The starting design is a 79-residue minibinder whose three helices meet a bacterial PhnB-like domain-containing protein. Its poses, its contacts and every effect on binding described here are computed, and none has been measured.

Target sequence: MKLVTNLVFKGECRQAFEFYAKVLGGKLNGMFTFAEAPGDMPIDPSFKDKIMHAWLDVGDQSLMGCDAPPGYQENMGGFSATYHSQDAAETKRVFEALSEGGKVTMPFNATFWSPGFGMFTDRFGTPWMVNTIPRDQR

Starting binder: GTEHLVRVAAGMTDEQVEELYEQLFEHLVRFGVMRLKKEGIPLSERAVERVVRRAEREIRRFRREVRPARRRYRALGLQ

Co-folded model of the target and the binder:
Amino acid sequence: MKLVTNLVFKGECRQAFEFYAKVLGGKLNGMFTFAEAPGDMPIDPSFKDKIMHAWLDVGDQSLMGCDAPPGYQENMGGFSATYHSQDAAETKRVFEALSEGGKVTMPFNATFWSPGFGMFTDRFGTPWMVNTIPRDQR
Amino acid sequence: GTEHLVRVAAGMTDEQVEELYEQLFEHLVRFGVMRLKKEGIPLSERAVERVVRRAEREIRRFRREVRPARRRYRALGLQ
């Protein structure tokens, strides 16, 4: 049994997933356009090069993504993708890299429960949290 | 066409390719249902079932395209 999130973009899925792969050190297992999909999908020709399916592995976990055609596009909300690490230098780097060009909603700082935590919506509209896990947990 | 998708699938492990078939099926159903909504067709059980059956046929066809490509890939030692 697996649980995998599918992120839905408005046409930027390729750029977003290439960026996530670079920042998170992940592997893109697949990136396929609507023109490459099985079967005949009645999609506006201008959208044929947009992403029908993207599949990214980060460690032993995965993210999926796609682009919604015009008429079905929605802003992301009501959830966050969360990056956790015990490596404080990595959480700070990931926060700074992913949040660039986006909107920071909580600056990356120590809290009463984390040595480094922050929240933002990235430049592609994906909402994120980045959290440093203390190494000395009881 | 599906030529790029078939080429990528040819190099996947057996587990990865089965996951790919499931992911593609889900997207075909997702976009098929979105089309019904755009055309104002009610999402009755019958209408959704037609979308699902079409997606199943397309994945079955895709599997048949992929299997010989995977055999050729393995025969060439490209894994």

The binder's helix 2 supplies most of the interface, lying across the target strands that carry M52, H53, W55, M64 and C66 and reaching the target's Y72. Helix 1 rests against target F32 and E36, while helix 3 meets a target loop at P38 and G39. Each candidate alters the parent sequence, meaning the best design so far, and every substitution is in the binder.

## Candidate 1: position 16

What happens when Q16→N shortens an amide side chain early in helix 2?

Result: The candidate scores level with the parent sequence, which is retained. Asparagine still reaches target W55, as glutamine does, so the extra methylene group appears unnecessary. A few nearby contacts shift with no net effect.

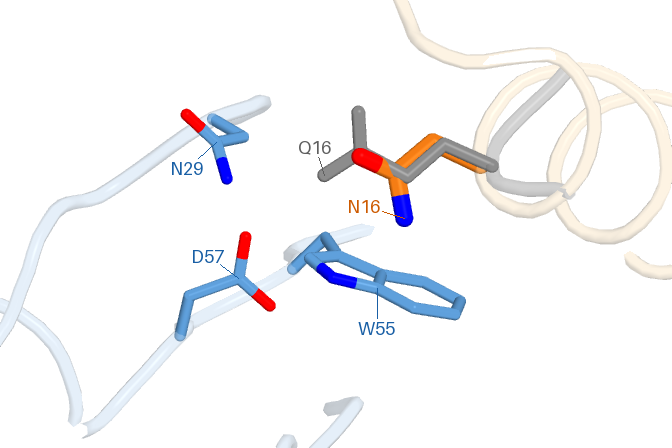
Q16→N near target N29, W55 and D57, with the old binder overlaid on the new pose, the old side chain gray, the new one orange and target residues blue. Here and below, any dashes link polar atoms that lie close in one sampled model; some don't hold up in repeat predictions, and the text doesn't count them.

## Candidate 2: position 23

How does Q23→I, a change from polar to hydrophobic in helix 2, affect the design?

Result: Predicted binding is about the same, and Q23 stays. Glutamine hydrogen-bonds to target H53 and lies against H53, W55 and M64. Isoleucine keeps only the packing with H53, which suggests that the hydrogen bond is dispensable in this setting.

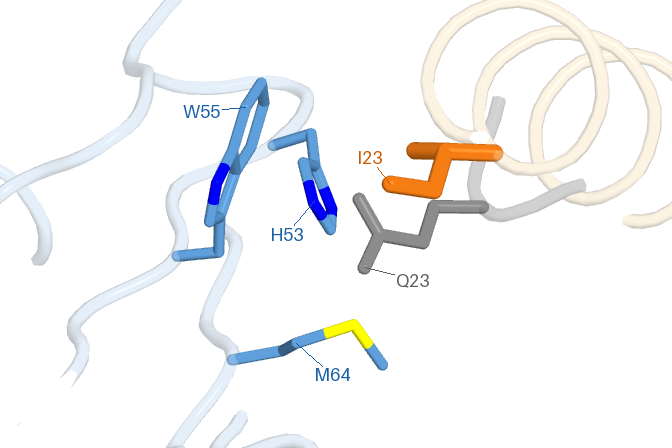
Q23→I beside target H53, W55 and M64.

## Candidate 3: position 34

What does an aromatic ring do late in helix 2, in M34→F?

Result: It leaves predicted binding essentially unchanged and is not carried forward. Both residues contact target Y72 and share a backbone hydrogen bond with it. Phenylalanine also reaches target P69, but that added contact brings no evident benefit.

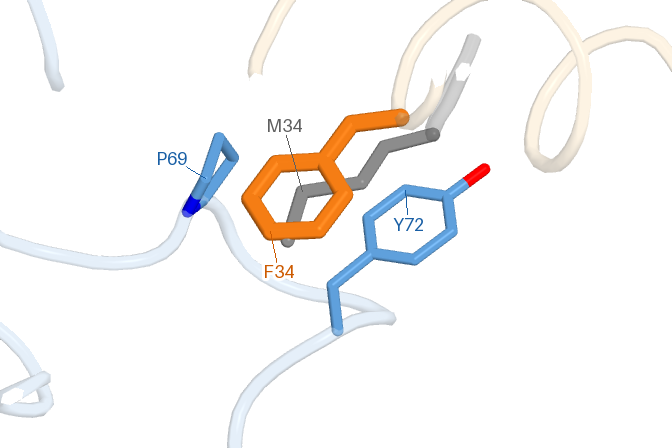
M34→F beside target P69 and Y72.

## Candidate 4: positions 2 and 4

How does the design respond to T2→H/H4→Y at the start of helix 1?

Result: The pair is predicted to weaken binding and is dropped. In the parent sequence, T2 only grazes target E36 to P38, while H4 lies against target F32 and E36 and hydrogen-bonds to E36. The candidate cannot be placed reliably on the target, so its contacts offer no explanation, and neither substitution can be blamed alone.

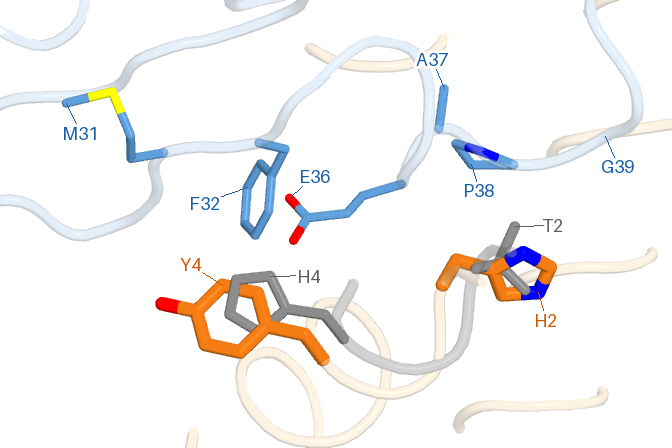
T2→H/H4→Y with target M31, F32 and E36 through G39.

## Candidate 5: position 31

What follows when F31→V exchanges a ring in helix 2 for a small branched side chain?

Result: This candidate scores below the parent sequence, so F31 remains. Phenylalanine sits among target F34, M41, M52 and P69, a hydrophobic cluster suited to a broad ring. Valine is probably too short to span it, although the variant's pose is too uncertain to confirm that.

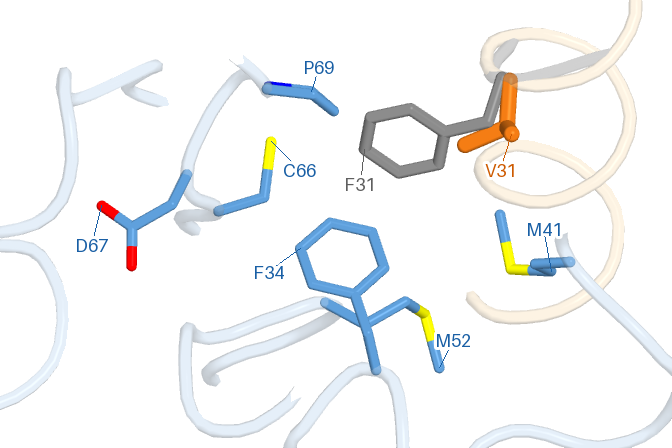
F31→V overlaid on the earlier design's pose, among target F34, M41, M52 and P69.

## Candidate 6: positions 1 and 12

What is the effect of G1→H/M12→W, at the N-terminus and in the loop after helix 1?

Result: The two sequences score about equally, and the parent sequence stands. Position 1 skims target A35 and E36 either way. M12 contacts target W55, whereas tryptophan lies against target N29, G30, F32 and H53 and hydrogen-bonds to the N29 backbone. Meanwhile, binder E19 loses its salt bridge to target K2, and binder Q23 its hydrogen bond to target H53, so gains and losses may cancel.

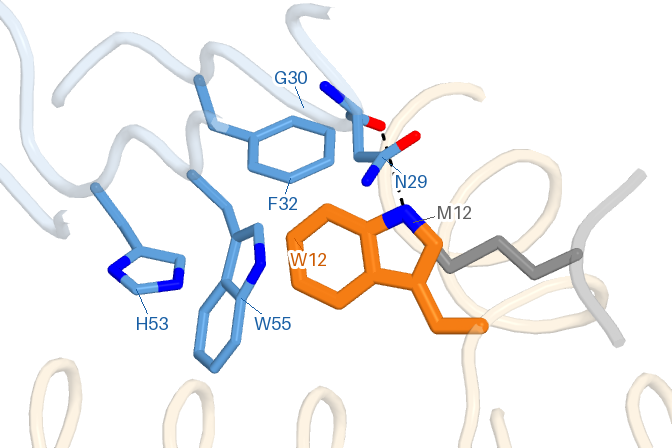
M12→W with target N29, G30, F32, H53 and W55.

## Candidate 7: position 62

How does F62→L, which trims a hydrophobic side chain in helix 3, fare?

Result: It is predicted to strengthen binding and joins the parent sequence. Phenylalanine rests on target P38. Leucine only brushes that proline, and binder L28 now makes contact with it. The smaller residue may let the target loop settle closer to helix 2.

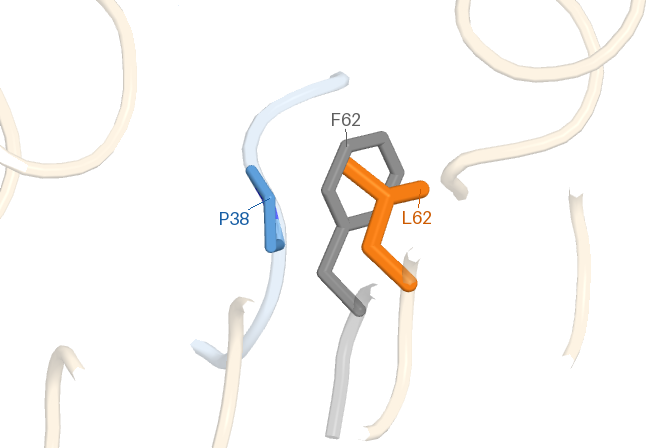
F62→L beside target P38.

## Candidate 8: positions 23 and 38

What happens when Q23→L/K38→M makes two sites in helix 2 hydrophobic?

Result: The candidate scores below the parent sequence and is set aside. Leucine keeps contact with target W55 and M64 but loses both the hydrogen bond and the packing with H53. Methionine retains contact with target Y72 and adds P69, but lacks the backbone hydrogen bond to Y72 seen with lysine. Binder M12, Q16 and E19 also come away from target W55. Either substitution, or both, could be responsible.

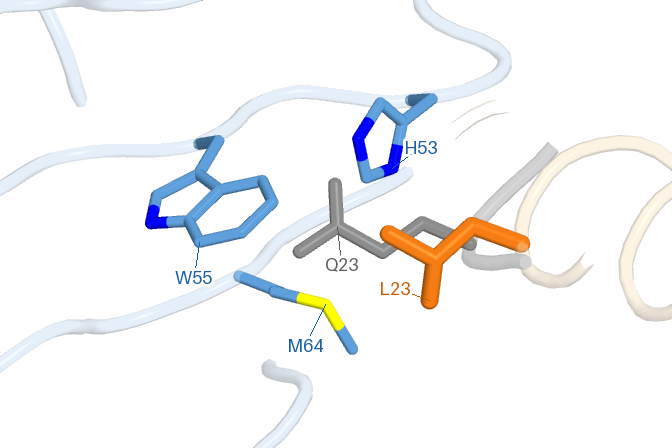
Q23→L beside target H53, W55 and M64.

## Candidate 9: positions 27 and 35

How does H27→K/R35→Y, also in helix 2, compare with the parent sequence?

Result: It scores far above it, and both substitutions are carried forward. Like histidine, lysine lies along target M52, H53 and C66 and hydrogen-bonds to H53. It gives up a bond to the target's M52 backbone and gains bonds to N6 and the G65 backbone, plausibly because its long, flexible chain delivers an amino group to those acceptors. Tyrosine contacts target P42, as arginine does. The visible changes center on position 27, but the gain belongs to the pair.

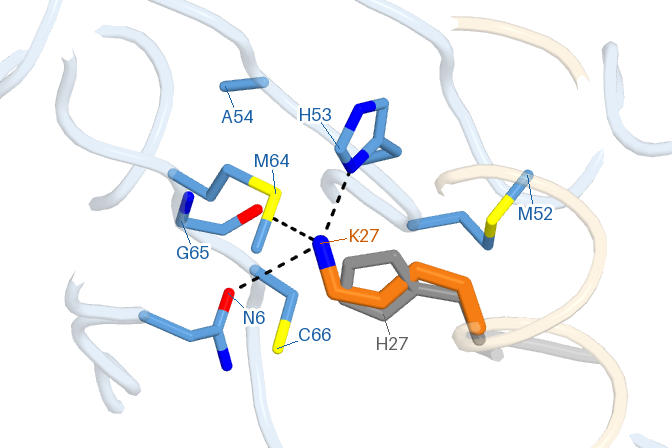
H27→K among target N6, M52, H53, G65 and C66.

## Candidate 10: position 23

What does Q23→T do, keeping this site polar while shortening it?

Result: It is predicted to weaken binding greatly, and Q23 stays. Threonine still hydrogen-bonds to target H53 and touches M64, but loses glutamine's packing with H53 and W55. The hydrogen bond alone therefore seems insufficient. Packing with H53 may matter more, since the tolerated isoleucine keeps it while leucine and threonine do not. That inference is tentative, because the parent sequences differ and leucine comes with a second substitution.

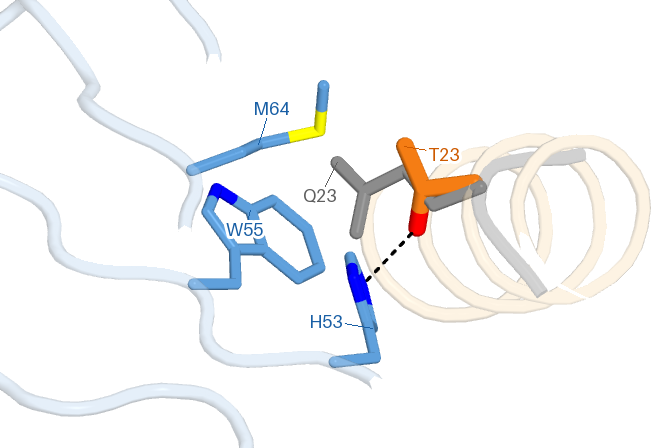
Q23→T beside target H53, W55 and M64.

## Candidate 11: position 58

What comes of removing a negative charge from helix 3 with E58→T?

Result: Predicted binding holds steady, and the parent sequence keeps E58. Glutamate contacts target P38 and G39 and hydrogen-bonds to the G39 backbone. Threonine touches only P38, while binder L24 gains a contact with target F32. The link to G39 appears to contribute little.

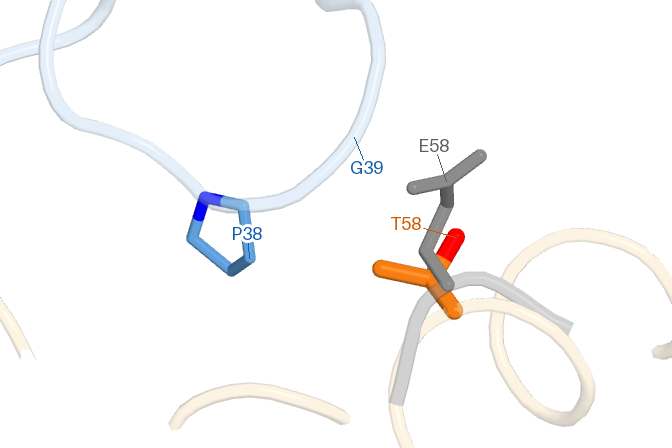
E58→T beside target P38 and G39.

## Candidate 12: position 61

How does the charge reversal R61→E in helix 3 turn out?

Result: The candidate scores above the parent sequence and replaces it. Arginine has only glancing contact with target P38 and G39, and glutamate has no lasting contact at all, so local contacts do not explain the gain. Farther away, binder G1 gains a backbone hydrogen bond with target A35, binder T2 meets target P38, and binder H4 switches its hydrogen bond from the target's M31 backbone to E36. The effect may be indirect, through the seating of helix 1.

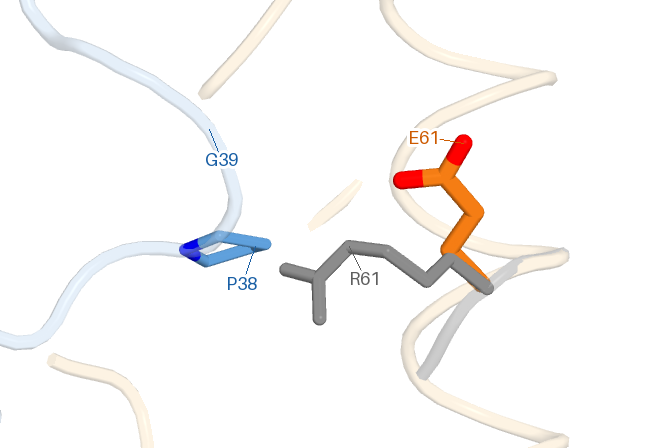
R61→E with target P38 and G39.

## Candidate 13: position 27

What happens when K27→F places an aromatic ring in the middle of helix 2?

Result: Predicted binding weakens sharply, so K27 is retained. Phenylalanine contacts target F34, M41 and M52 and cannot form lysine's hydrogen bonds to target N6, H53 and G65. Binder F31 also loses contact with target M52 and C66. The new ring seems to abandon a polar site and compete for a hydrophobic one that is already occupied.

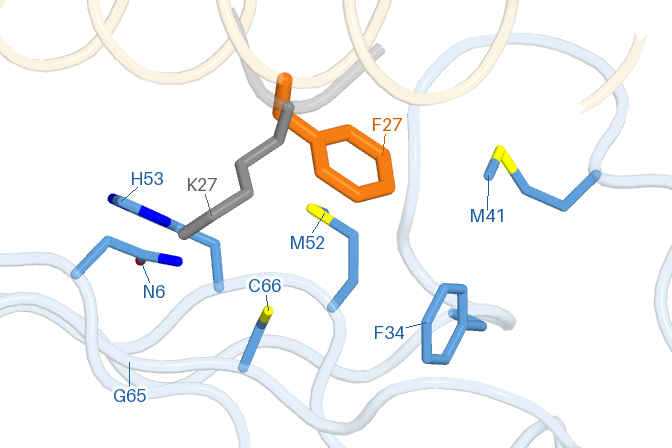
K27→F among target N6, F34, M41, M52, H53 and G65.

## Candidate 14: position 24

What is the effect of moving a side-chain branch in helix 2 with L24→I?

Result: The candidate scores on a par with the parent sequence, and L24 stays. Both isomers lie against target M52 and H53, and isoleucine also reaches P38. Either hydrophobic shape apparently covers this surface adequately.

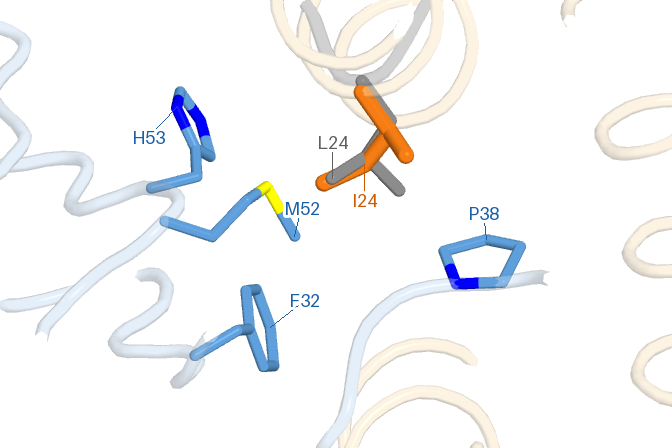
L24→I with target F32, P38, M52 and H53.

## Candidate 15: position 58

How does the design fare when E58→A leaves only a methyl group at this site?

Result: No appreciable change in binding is predicted, and the substitution is not adopted. Alanine keeps the contact with target P38 and loses glutamate's interactions with target G39. This matches the threonine variant and supports the view that the G39 hydrogen bond is optional.

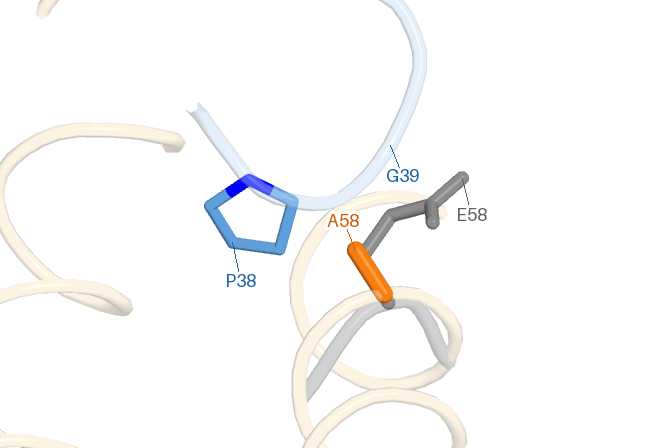
E58→A beside target P38 and G39.

## Candidate 16: position 5

What follows when L5→N puts a polar residue of similar size into helix 1?

Result: This candidate scores far below the parent sequence and is discarded. Asparagine still touches target F32 and even adds a hydrogen bond to the target's E36 backbone. However, binder H4 loses its bond to E36, and binder T2 and L24 lose contact with target P38 and M52, respectively. An amide is probably a poorer partner than leucine for the F32 ring, since shielding polar groups from water is costly.

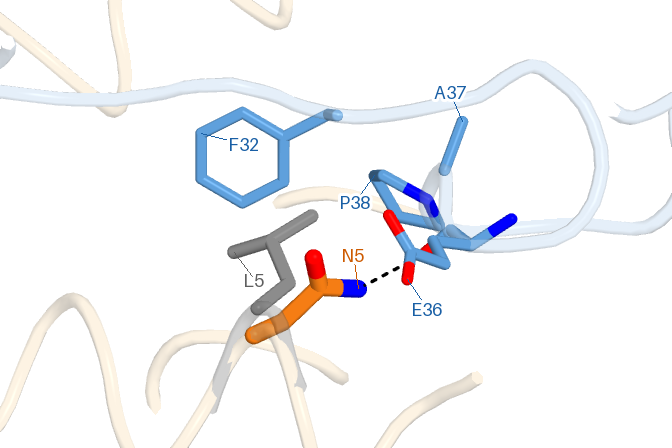
L5→N with target F32, E36, A37 and P38.

## Candidate 17: position 4

What does H4→L do at the neighboring site in helix 1?

Result: It is predicted to weaken binding, and H4 remains. Leucine touches target E36, but cannot hydrogen-bond to it and lacks histidine's contact with target F32. Binder G1 and T2 also lose their links to target A35 and P38, although binder L5 now reaches P38. Histidine may suit this spot because it offers both a flat ring and a hydrogen-bond donor.

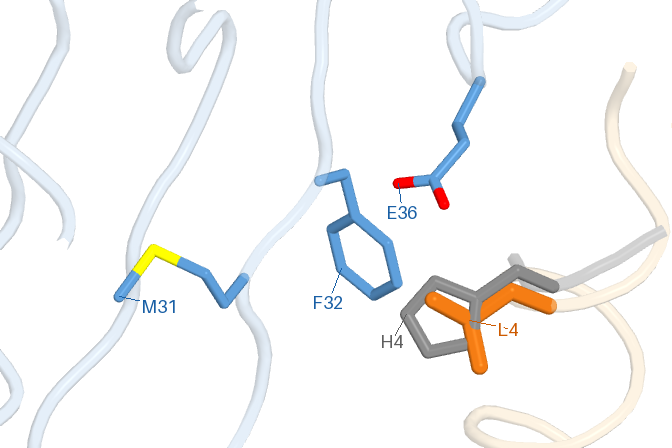
H4→L beside target M31, F32 and E36.

## Candidate 18: position 34

How does M34→R, which adds a positive charge to helix 2, affect the design?

Result: A large weakening of binding is predicted, so M34 stays. In the parent sequence, methionine lies against target P69 and Y72. Arginine keeps Y72 and hydrogen-bonds to the target's P70 backbone, but leaves P69. Distant contacts also rearrange, with binder H4 losing target F32 and binder M12 moving from target W55 to F32. Since phenylalanine is tolerated here, the likely difficulty is charge more than bulk.

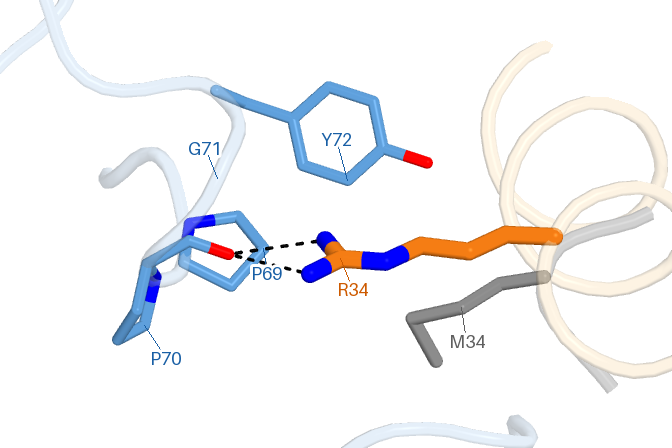
M34→R near target P69, P70, G71 and Y72, with the old binder overlaid on the new pose.

## The best design

The best design overall is candidate 12, which carries H27→K/R35→Y/R61→E/F62→L. It scores far above the starting design, and its interface is predicted with confidence.

Final binder: GTEHLVRVAAGMTDEQVEELYEQLFEKLVRFGVMYLKKEGIPLSERAVERVVRRAEREIRELRREVRPARRRYRALGLQ

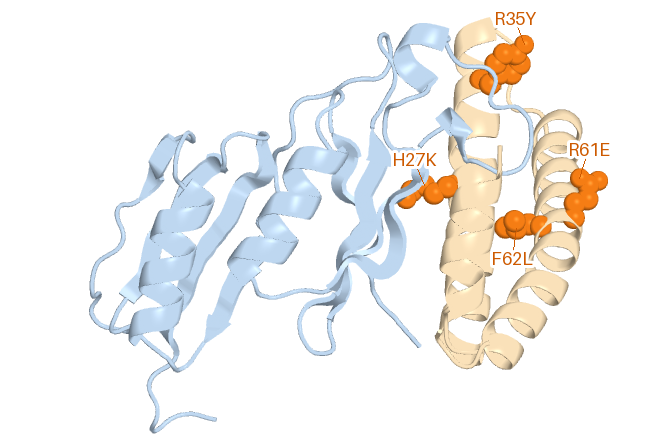
The whole final complex, with the target pale blue, the binder pale orange and the side chains that differ from the start as orange spheres.

## What this target wants from a binder

The predictions favor a helix 2 that matches adjacent polar and hydrophobic sites. At binder position 27 they favor lysine, introduced together with Y35, which reaches target N6, H53 and the G65 backbone. Position 31 suits a large hydrophobic ring against target F34, M41 and M52, and position 34 a nonpolar side chain beside target P69 and Y72. Position 23 appears to need close packing with target H53, which glutamine supplies, while position 24 accepts leucine or isoleucine.

In helix 1, the predictions favor histidine at position 4, between target F32 and E36, and leucine at position 5, against F32. Helix 3 seems to need less direct contact: position 58 tolerates small residues, and glutamate at 61 and leucine at 62 are preferred despite making little or no contact with the target.

The changes to avoid, by these predictions, are leucine at 4, asparagine at 5, threonine at 23, phenylalanine at 27, valine at 31 and arginine at 34. Positions 5 and 34 give the broadest warning: a new hydrogen bond need not make up for losing a well-placed hydrophobic side chain.